Engineer: The target is cystatin-B-like from Misgurnus anguillicaudatus.

Target sequence: MASNWSSEKEATPEIQEICNRMKPFAEGSVGLTFSVFIAKQYIFQFNEDTHKMKYSIRVQGQDYYIHLEVAKSPVEELKFINCLLPRTADDPLPHF

Starting nanobody (VHH), numbered sequentially along the chain: EVQLVESGGGLVQAGGSLRLSCVASGITLSDFGKAWYRQPPGNERDWVATIVDDETYYADSVKGRFTVSRDNAKNTLYLQMNSLEPEDTATYYCWDFFYEIWGQGTLVTVSS

Modelled complex:
Amino acid sequence: MASNWSSEKEATPEIQEICNRMKPFAEGSVGLTFSVFIAKQYIFQFNEDTHKMKYSIRVQGQDYYIHLEVAKSPVEELKFINCLLPRTADDPLPHF
Amino acid sequence: EVQLVESGGGLVQAGGSLRLSCVASGITLSDFGKAWYRQPPGNERDWVATIVDDETYYADSVKGRFTVSRDNAKNTLYLQMNSLEPEDTATYYCWDFFYEIWGQGTLVTVSS
Repeated sequence: MASNWSSEKEATPEIQEICNRMKPFAEGSVGLTFSVFIAKQYIFQFNEDTHKMKYSIRVQGQDYYIHLEVAKSPVEELKFINCLLPRTADDPLPHF
Repeated sequence: EVQLVESGGGLVQAGGSLRLSCVASGITLSDFGKAWYRQPPGNERDWVATIVDDETYYADSVKGRFTVSRDNAKNTLYLQMNSLEPEDTATYYCWDFFYEIWGQGTLVTVSS
């Protein structure tokens, strides 16, 4: 059974580090280079059946916001899932 | 060098309580996500509880009996285990989602 998604949280240094590790994958997926890539807010979901943690992160880019989707479990390394752009600061973070 | 070290395991009678500790060294524990797992003898490792920031999640088999918590000042993750049953006998491991590391485990044996 998957839990509900959390409320929005302010980004932490750990969330920024996750974003930094995933940045090359996000760039590859959309064919762009991001000169600004600053984590602002995030939400998370923990799935009680699969024990997978999902993070949906609002990232500030140079000209727009980016929503970054990543997943992690004890049996899988941190994994890039998707990124969505262009976004605004007011667009809700996606559940995925 | 990052390590997680579990302690607090031991032999306890059914109905008893234990508190397990997981102390991080070489790092400051983060709010990113941490979990307790257990491995019963001869079986696979099972999920017990997860804490992310201030939200907690529990396996159905332990819900209401076990409580996961964190003390950032002591760089320690806890698992309070109450109303222990023989089926709770296992080696208990802590795991950190950010650093992707396991502890060495602490054995809990619950006797009838």

All structures and binding changes here are computed predictions, unconfirmed by measurement.

The first edit is F32V in the binder's CDR1, where F32 rests against the target's E14, I15, I18 and Y55. What happens?

Analyst: Predicted binding stays about the same, so the starting design remains the template, the best so far on which edits are made. Valine loses target I18 but keeps the other contacts, including a backbone hydrogen bond to Y55. The ring seems dispensable.

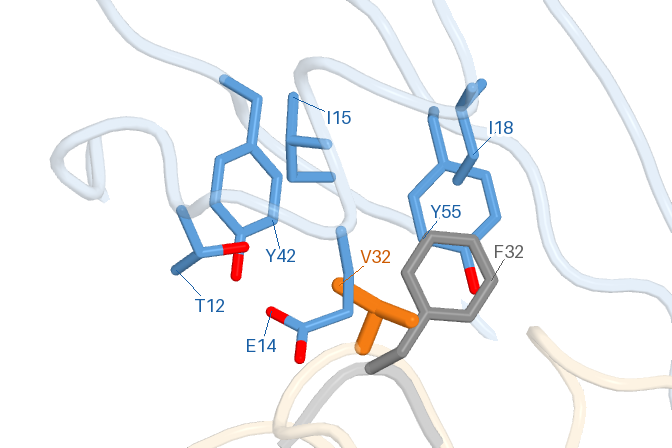
F32V, with the old side chain gray, the new one orange and target residues including E14, I15, I18 and Y55 blue. Here and below, any dashes link polar atoms that lie close in one sampled model; the description keeps to bonds found in a majority of the models.

Engineer: What if F32V comes with Y57I and Y99H? Y57 in CDR2 touches target S3, F46 and E48, while Y99 in CDR3 has no steady contact.

Analyst: This design is predicted to strengthen binding greatly, and all three edits enter the template. I57 lies against target S3 and F44, H99 grazes target E14, and binder S30 and D31 gain hydrogen bonds to E14. Since F32V alone was neutral, the other edits probably matter, but their shares can't be separated.

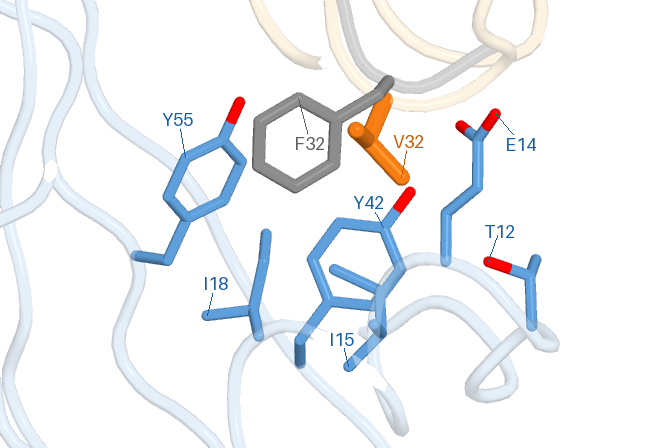
F32V in the combined design, near target E14, I15, I18 and Y55.

Engineer: V32 now touches target E14 and I15 and bonds to Y55 through its backbone. How does V32W fare?

Analyst: It is predicted to weaken binding sharply. Tryptophan reaches target I18 and K72, but binder S30 and D31 lose their hydrogen bonds to E14. A site that accepts valine or phenylalanine may be unable to fit the larger indole without shifting the loop.

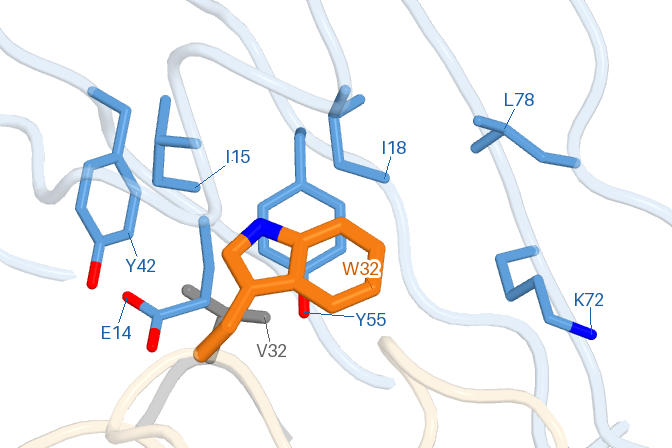
V32W among target E14, I15, I18, Y55 and K72.

Engineer: In CDR3, E100 forms a salt bridge with target K72. What about E100Y?

Analyst: Binding is predicted to weaken. Tyrosine lies against target K72 and E77 and hydrogen-bonds to the backbone of L78, but these contacts apparently don't make up for the lost charge pair.

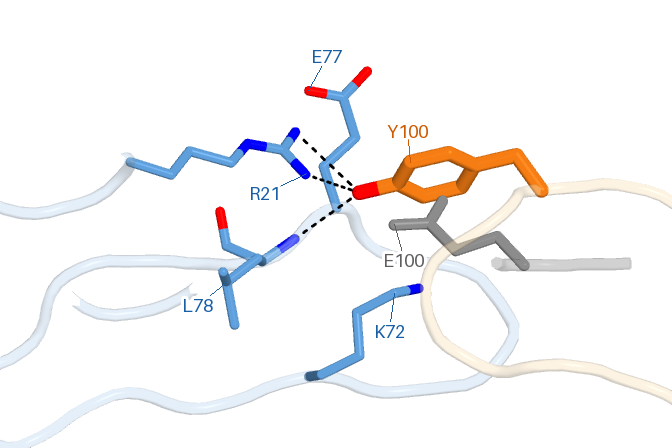
E100Y with target R21, K72, E77 and L78.

Engineer: Take S30I, F97L and F98W together. S30 hydrogen-bonds to target E14. In CDR3, F97 contacts target F46, M53 and K72, and F98 covers the target helix at E14, E17 and I18.

Analyst: The prediction is much weaker binding. I30 cannot form serine's side-chain hydrogen bond, L97 loses target F46, and W98 moves away from E14 toward target R21 and L78. Any of these could contribute.

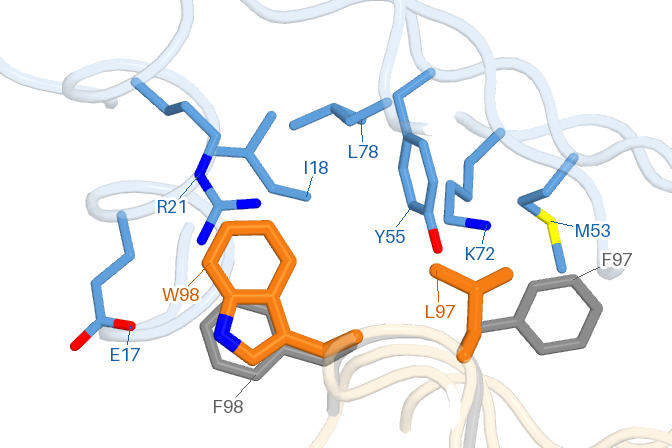
F98W and F97L near target E17, I18, R21, M53, K72 and L78.

Engineer: And S30T, G33P and V52I? S30 has that bond to target E14, G33 in CDR1 brushes target Y55, and V52 in CDR2 sits against target F44 and M53.

Analyst: Together they are predicted to weaken binding greatly. The binder can't be placed reliably on the target, so contacts offer no explanation. Proline might distort CDR1, but that is conjecture.

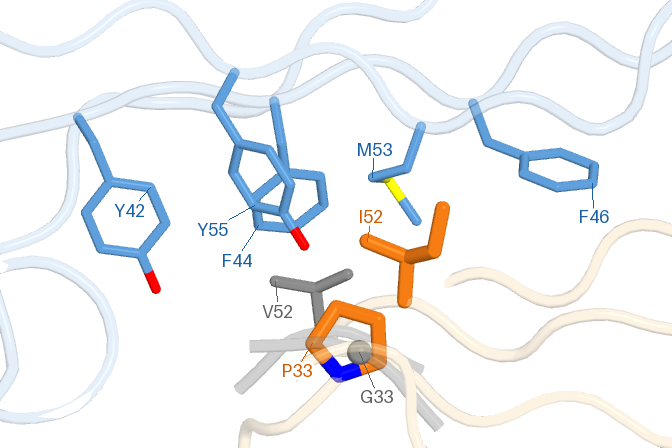
V52I and G33P with target Y42, F44, F46, M53 and Y55.

Engineer: D53 in CDR2 lies against target K9 and forms a salt bridge with it. What does D53Y do?

Analyst: Predicted binding weakens substantially. Tyrosine still touches K9 without the charge pair, and binder I57 shifts from target S3 and F44 to F46 and E48. The bulky ring may displace the loop; this edit alone doesn't show that the charge is needed.

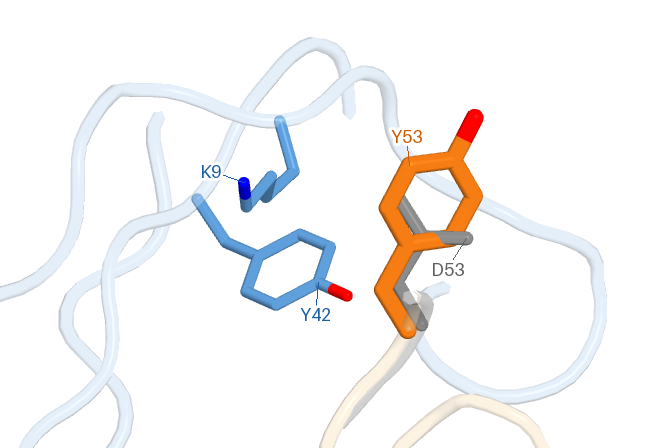
D53Y beside target K9 and Y42.

Engineer: Nearby, binder E55 also forms a salt bridge with target K9, and it touches target F44. How about E55D?

Analyst: That is predicted to strengthen binding, and D55 joins the template. It keeps both interactions, although binder I57 loses F44. The shorter side chain may hold its charge in place with less flexibility to give up, but the contacts themselves don't explain the gain.

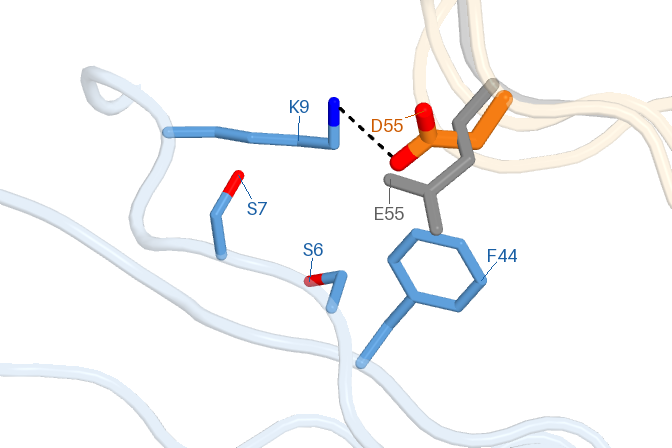
E55D with target S6, S7, K9 and F44.

Engineer: Consider D31E, T50N and F98H. In CDR1, D31 hydrogen-bonds to target T12 and, through its backbone, to the similarly charged E14. T50 in CDR2 skims target F46 and M53, and F98 covers target E14, E17 and I18.

Analyst: The combination is predicted to weaken binding. E31 loses T12, N50 settles against F46, and H98 gains a hydrogen bond to E17 while losing I18. Giving up the T12 bond or the hydrophobic cover on I18 could be costly, though no edit is isolated.

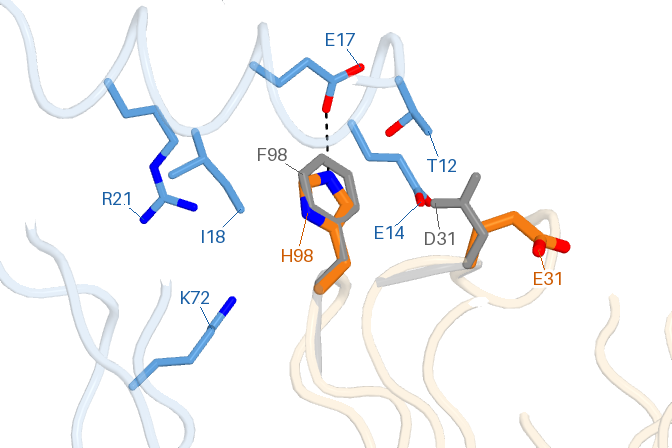
F98H and D31E near target T12, E14, E17 and I18.

Engineer: W95 in CDR3 rests on target P74. Does W95F change anything?

Analyst: Binding is predicted to hold roughly level, and the template keeps W95. Phenylalanine also meets P74, while binder F97 slides from target K72 to S73 and P74. Either aromatic ring seems able to cover the proline.

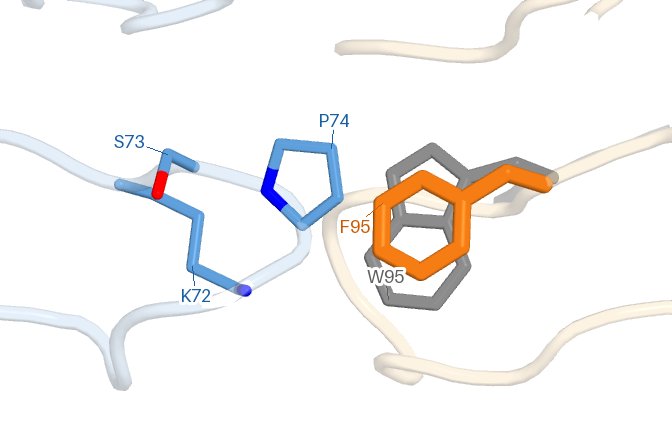
W95F beside target K72, S73 and P74.

Engineer: What about S30G alone, at the serine that hydrogen-bonds to target E14?

Analyst: Weaker binding is predicted. Glycine makes no lasting contact, and the binder's framework residues Y37 and W102 come away from target P74. The serine hydroxyl probably helps anchor CDR1, and glycine may also loosen the loop.

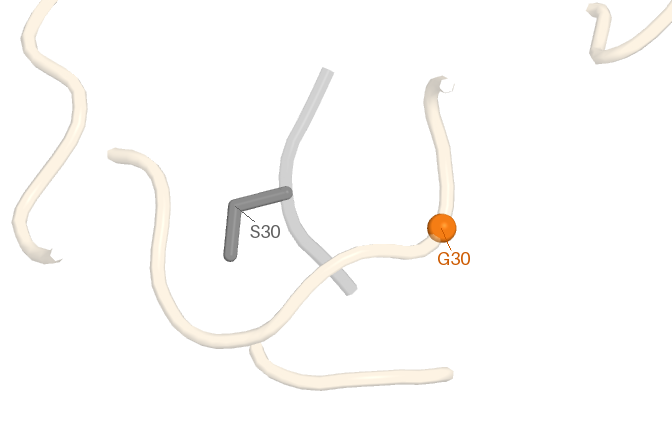
S30G, with the old binder laid onto the new pose and no target residue close enough to draw.

Engineer: Suppose S30G comes with D55S and F98L. The old residues meet target E14, target K9 and F44, and the target helix, respectively.

Analyst: That design is predicted to weaken binding severely. G30 bonds to E14 through its backbone, S55 replaces the K9 salt bridge with a hydrogen bond, and L98 leaves target E14 and I18 while reaching R21. The drop exceeds that for S30G alone, suggesting a further cost from one or both other edits.

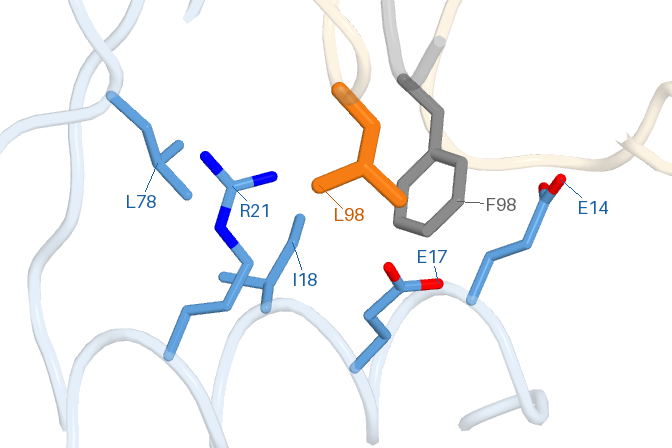
F98L with target E14, E17, I18, R21 and L78.

Engineer: How does D55H do by itself? The aspartate pairs with target K9 and touches F44.

Analyst: It is predicted to weaken binding markedly. Histidine keeps the F44 contact but loses the salt bridge, with no other contacts changing. Since both glutamate and aspartate do better, this position likely needs a negative charge.

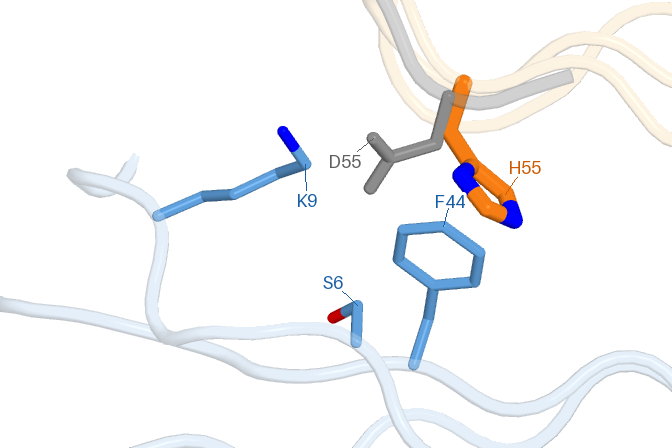
D55H near target S6, K9 and F44.

Engineer: Back at binder D53, which also pairs with target K9, what comes of D53A?

Analyst: Predicted binding is essentially unchanged, and D53 stays. Alanine touches K9 without a salt bridge, and binder I57 regains target F44. The charge here thus looks optional, which points to bulk as tyrosine's problem.

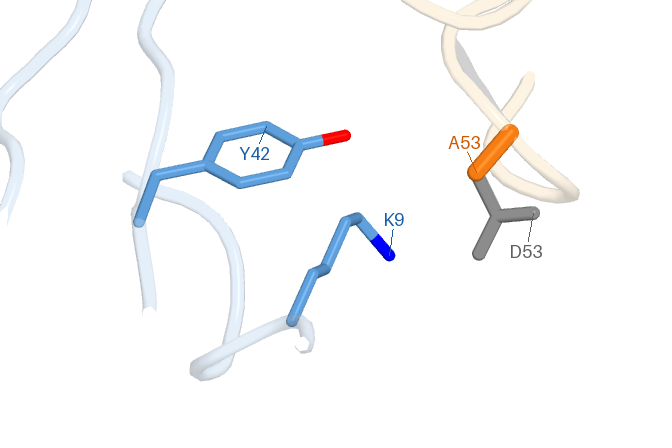
D53A beside target K9 and Y42.

Engineer: Binder T50 makes only glancing contact with target F46 and M53. What does T50Y give?

Analyst: A large weakening of binding is predicted. Tyrosine presses against both residues, but binder V52 loses M53, binder F97 loses F46, and binder Y37 loses its hydrogen bond to target H51. The ring seems to crowd out neighbours that already cover this patch.

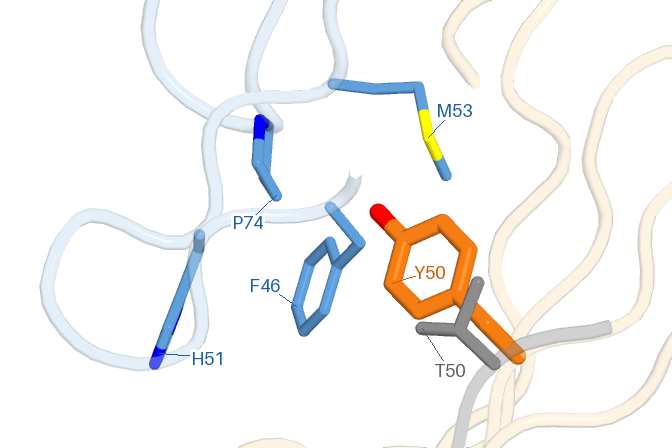
T50Y among target F46, H51, M53 and P74.

Engineer: K34 in CDR1 has no steady contact with the target. What happens with K34L?

Analyst: The edit is predicted to strengthen binding and is carried into the template. Leucine has no steady target contact either, but binder D54 gains a salt bridge with target K9. The effect is presumably indirect, perhaps through better packing within the binder or the removal of a positive charge.

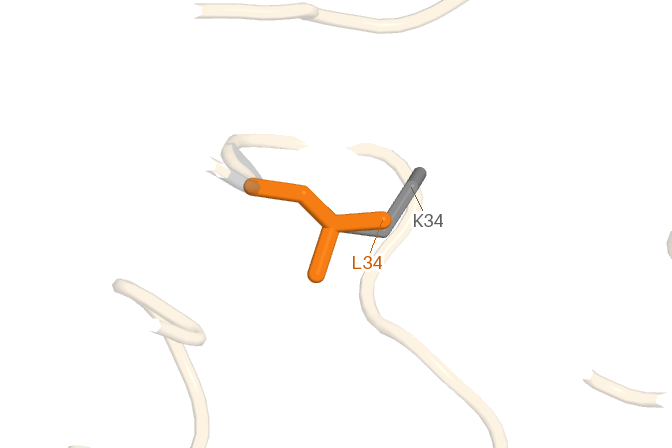
K34L, with no target residue near enough to draw.

Engineer: On this template, D53 still pairs with target K9. What about D53Q?

Analyst: Little change in binding is predicted, so the template stands. Glutamine leaves K9 and hydrogen-bonds to target Y42. As with alanine, the salt bridge seems expendable, possibly because binder D54 and D55 still engage that lysine.

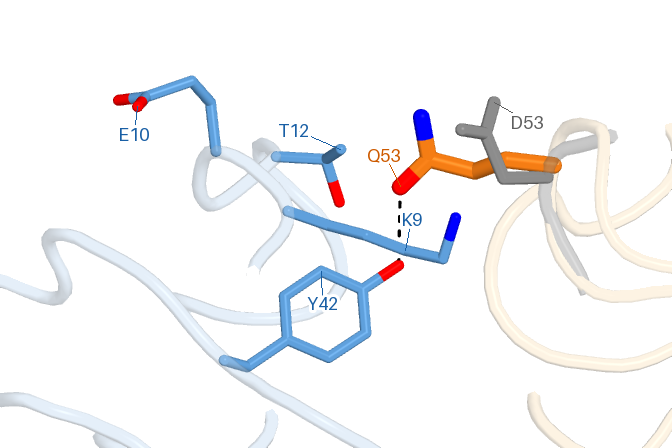
D53Q with target K9, E10, T12 and Y42.

Engineer: Binder F97 now lies against target F46, M53, S73 and P74. How does F97D fare?

Analyst: It is predicted to weaken binding. Aspartate gives up those contacts for a salt bridge and a backbone hydrogen bond with target K72. The new charge pair apparently can't replace a ring on this largely hydrophobic surface.

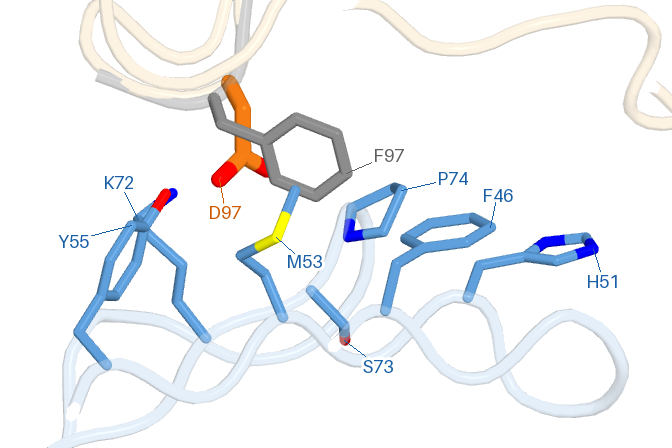
F97D among target F46, M53, K72, S73 and P74.

Engineer: Which design comes out best overall?

Analyst: The one carrying F32V, K34L, E55D, Y57I and Y99H, which is predicted to bind far more strongly than the start and has a confidently modelled interface.

Its sequence: EVQLVESGGGLVQAGGSLRLSCVASGITLSDVGLAWYRQPPGNERDWVATIVDDDTIYADSVKGRFTVSRDNAKNTLYLQMNSLEPEDTATYYCWDFFHEIWGQGTLVTVSS

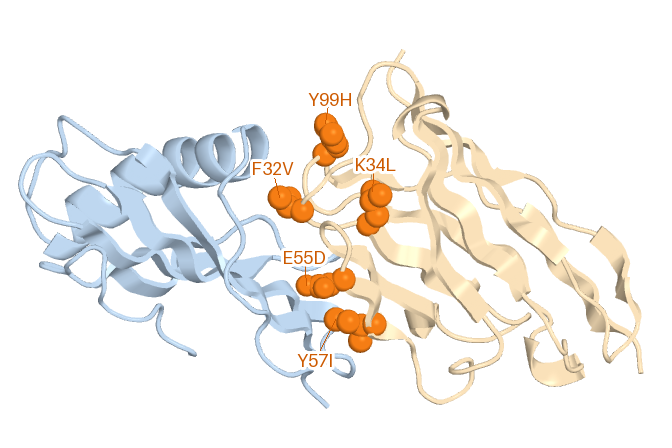
The whole final complex, with the target pale blue, the binder pale orange and side chains that differ from the start as orange spheres.

Engineer: What does this target want from a binder?

Analyst: The predictions favor hydrophobic cover for the target's strands, with acidic residues facing its lysines. Binder V52 and F97 cover target F44, F46 and M53, with phenylalanine preferred at 97. Framework W47 and Y37 meet target H51, though no edit probes them. Target P74 accepts either tryptophan or phenylalanine at binder 95. Target K9 favors an acid at binder 55, preferably aspartate, and target K72 favors glutamate over tyrosine at binder 100.

Along the target's helix and neighbouring T12, the favored design keeps hydrogen bonds from binder S30 and D31 and the ring of F98, although the evidence for 31 and 98 comes only from combined edits. Valine suffices at binder 32, and leucine is preferred to lysine at 34. Binder I57 and H99 are supported only as a group with V32.

The predictions argue against oversized rings in the binder, namely tryptophan at 32 and tyrosine at 50 or 53. They also disfavor glycine at 30, an acid at 97 and loss of the negative charge at 55 or 100, even where a replacement makes new contacts of its own.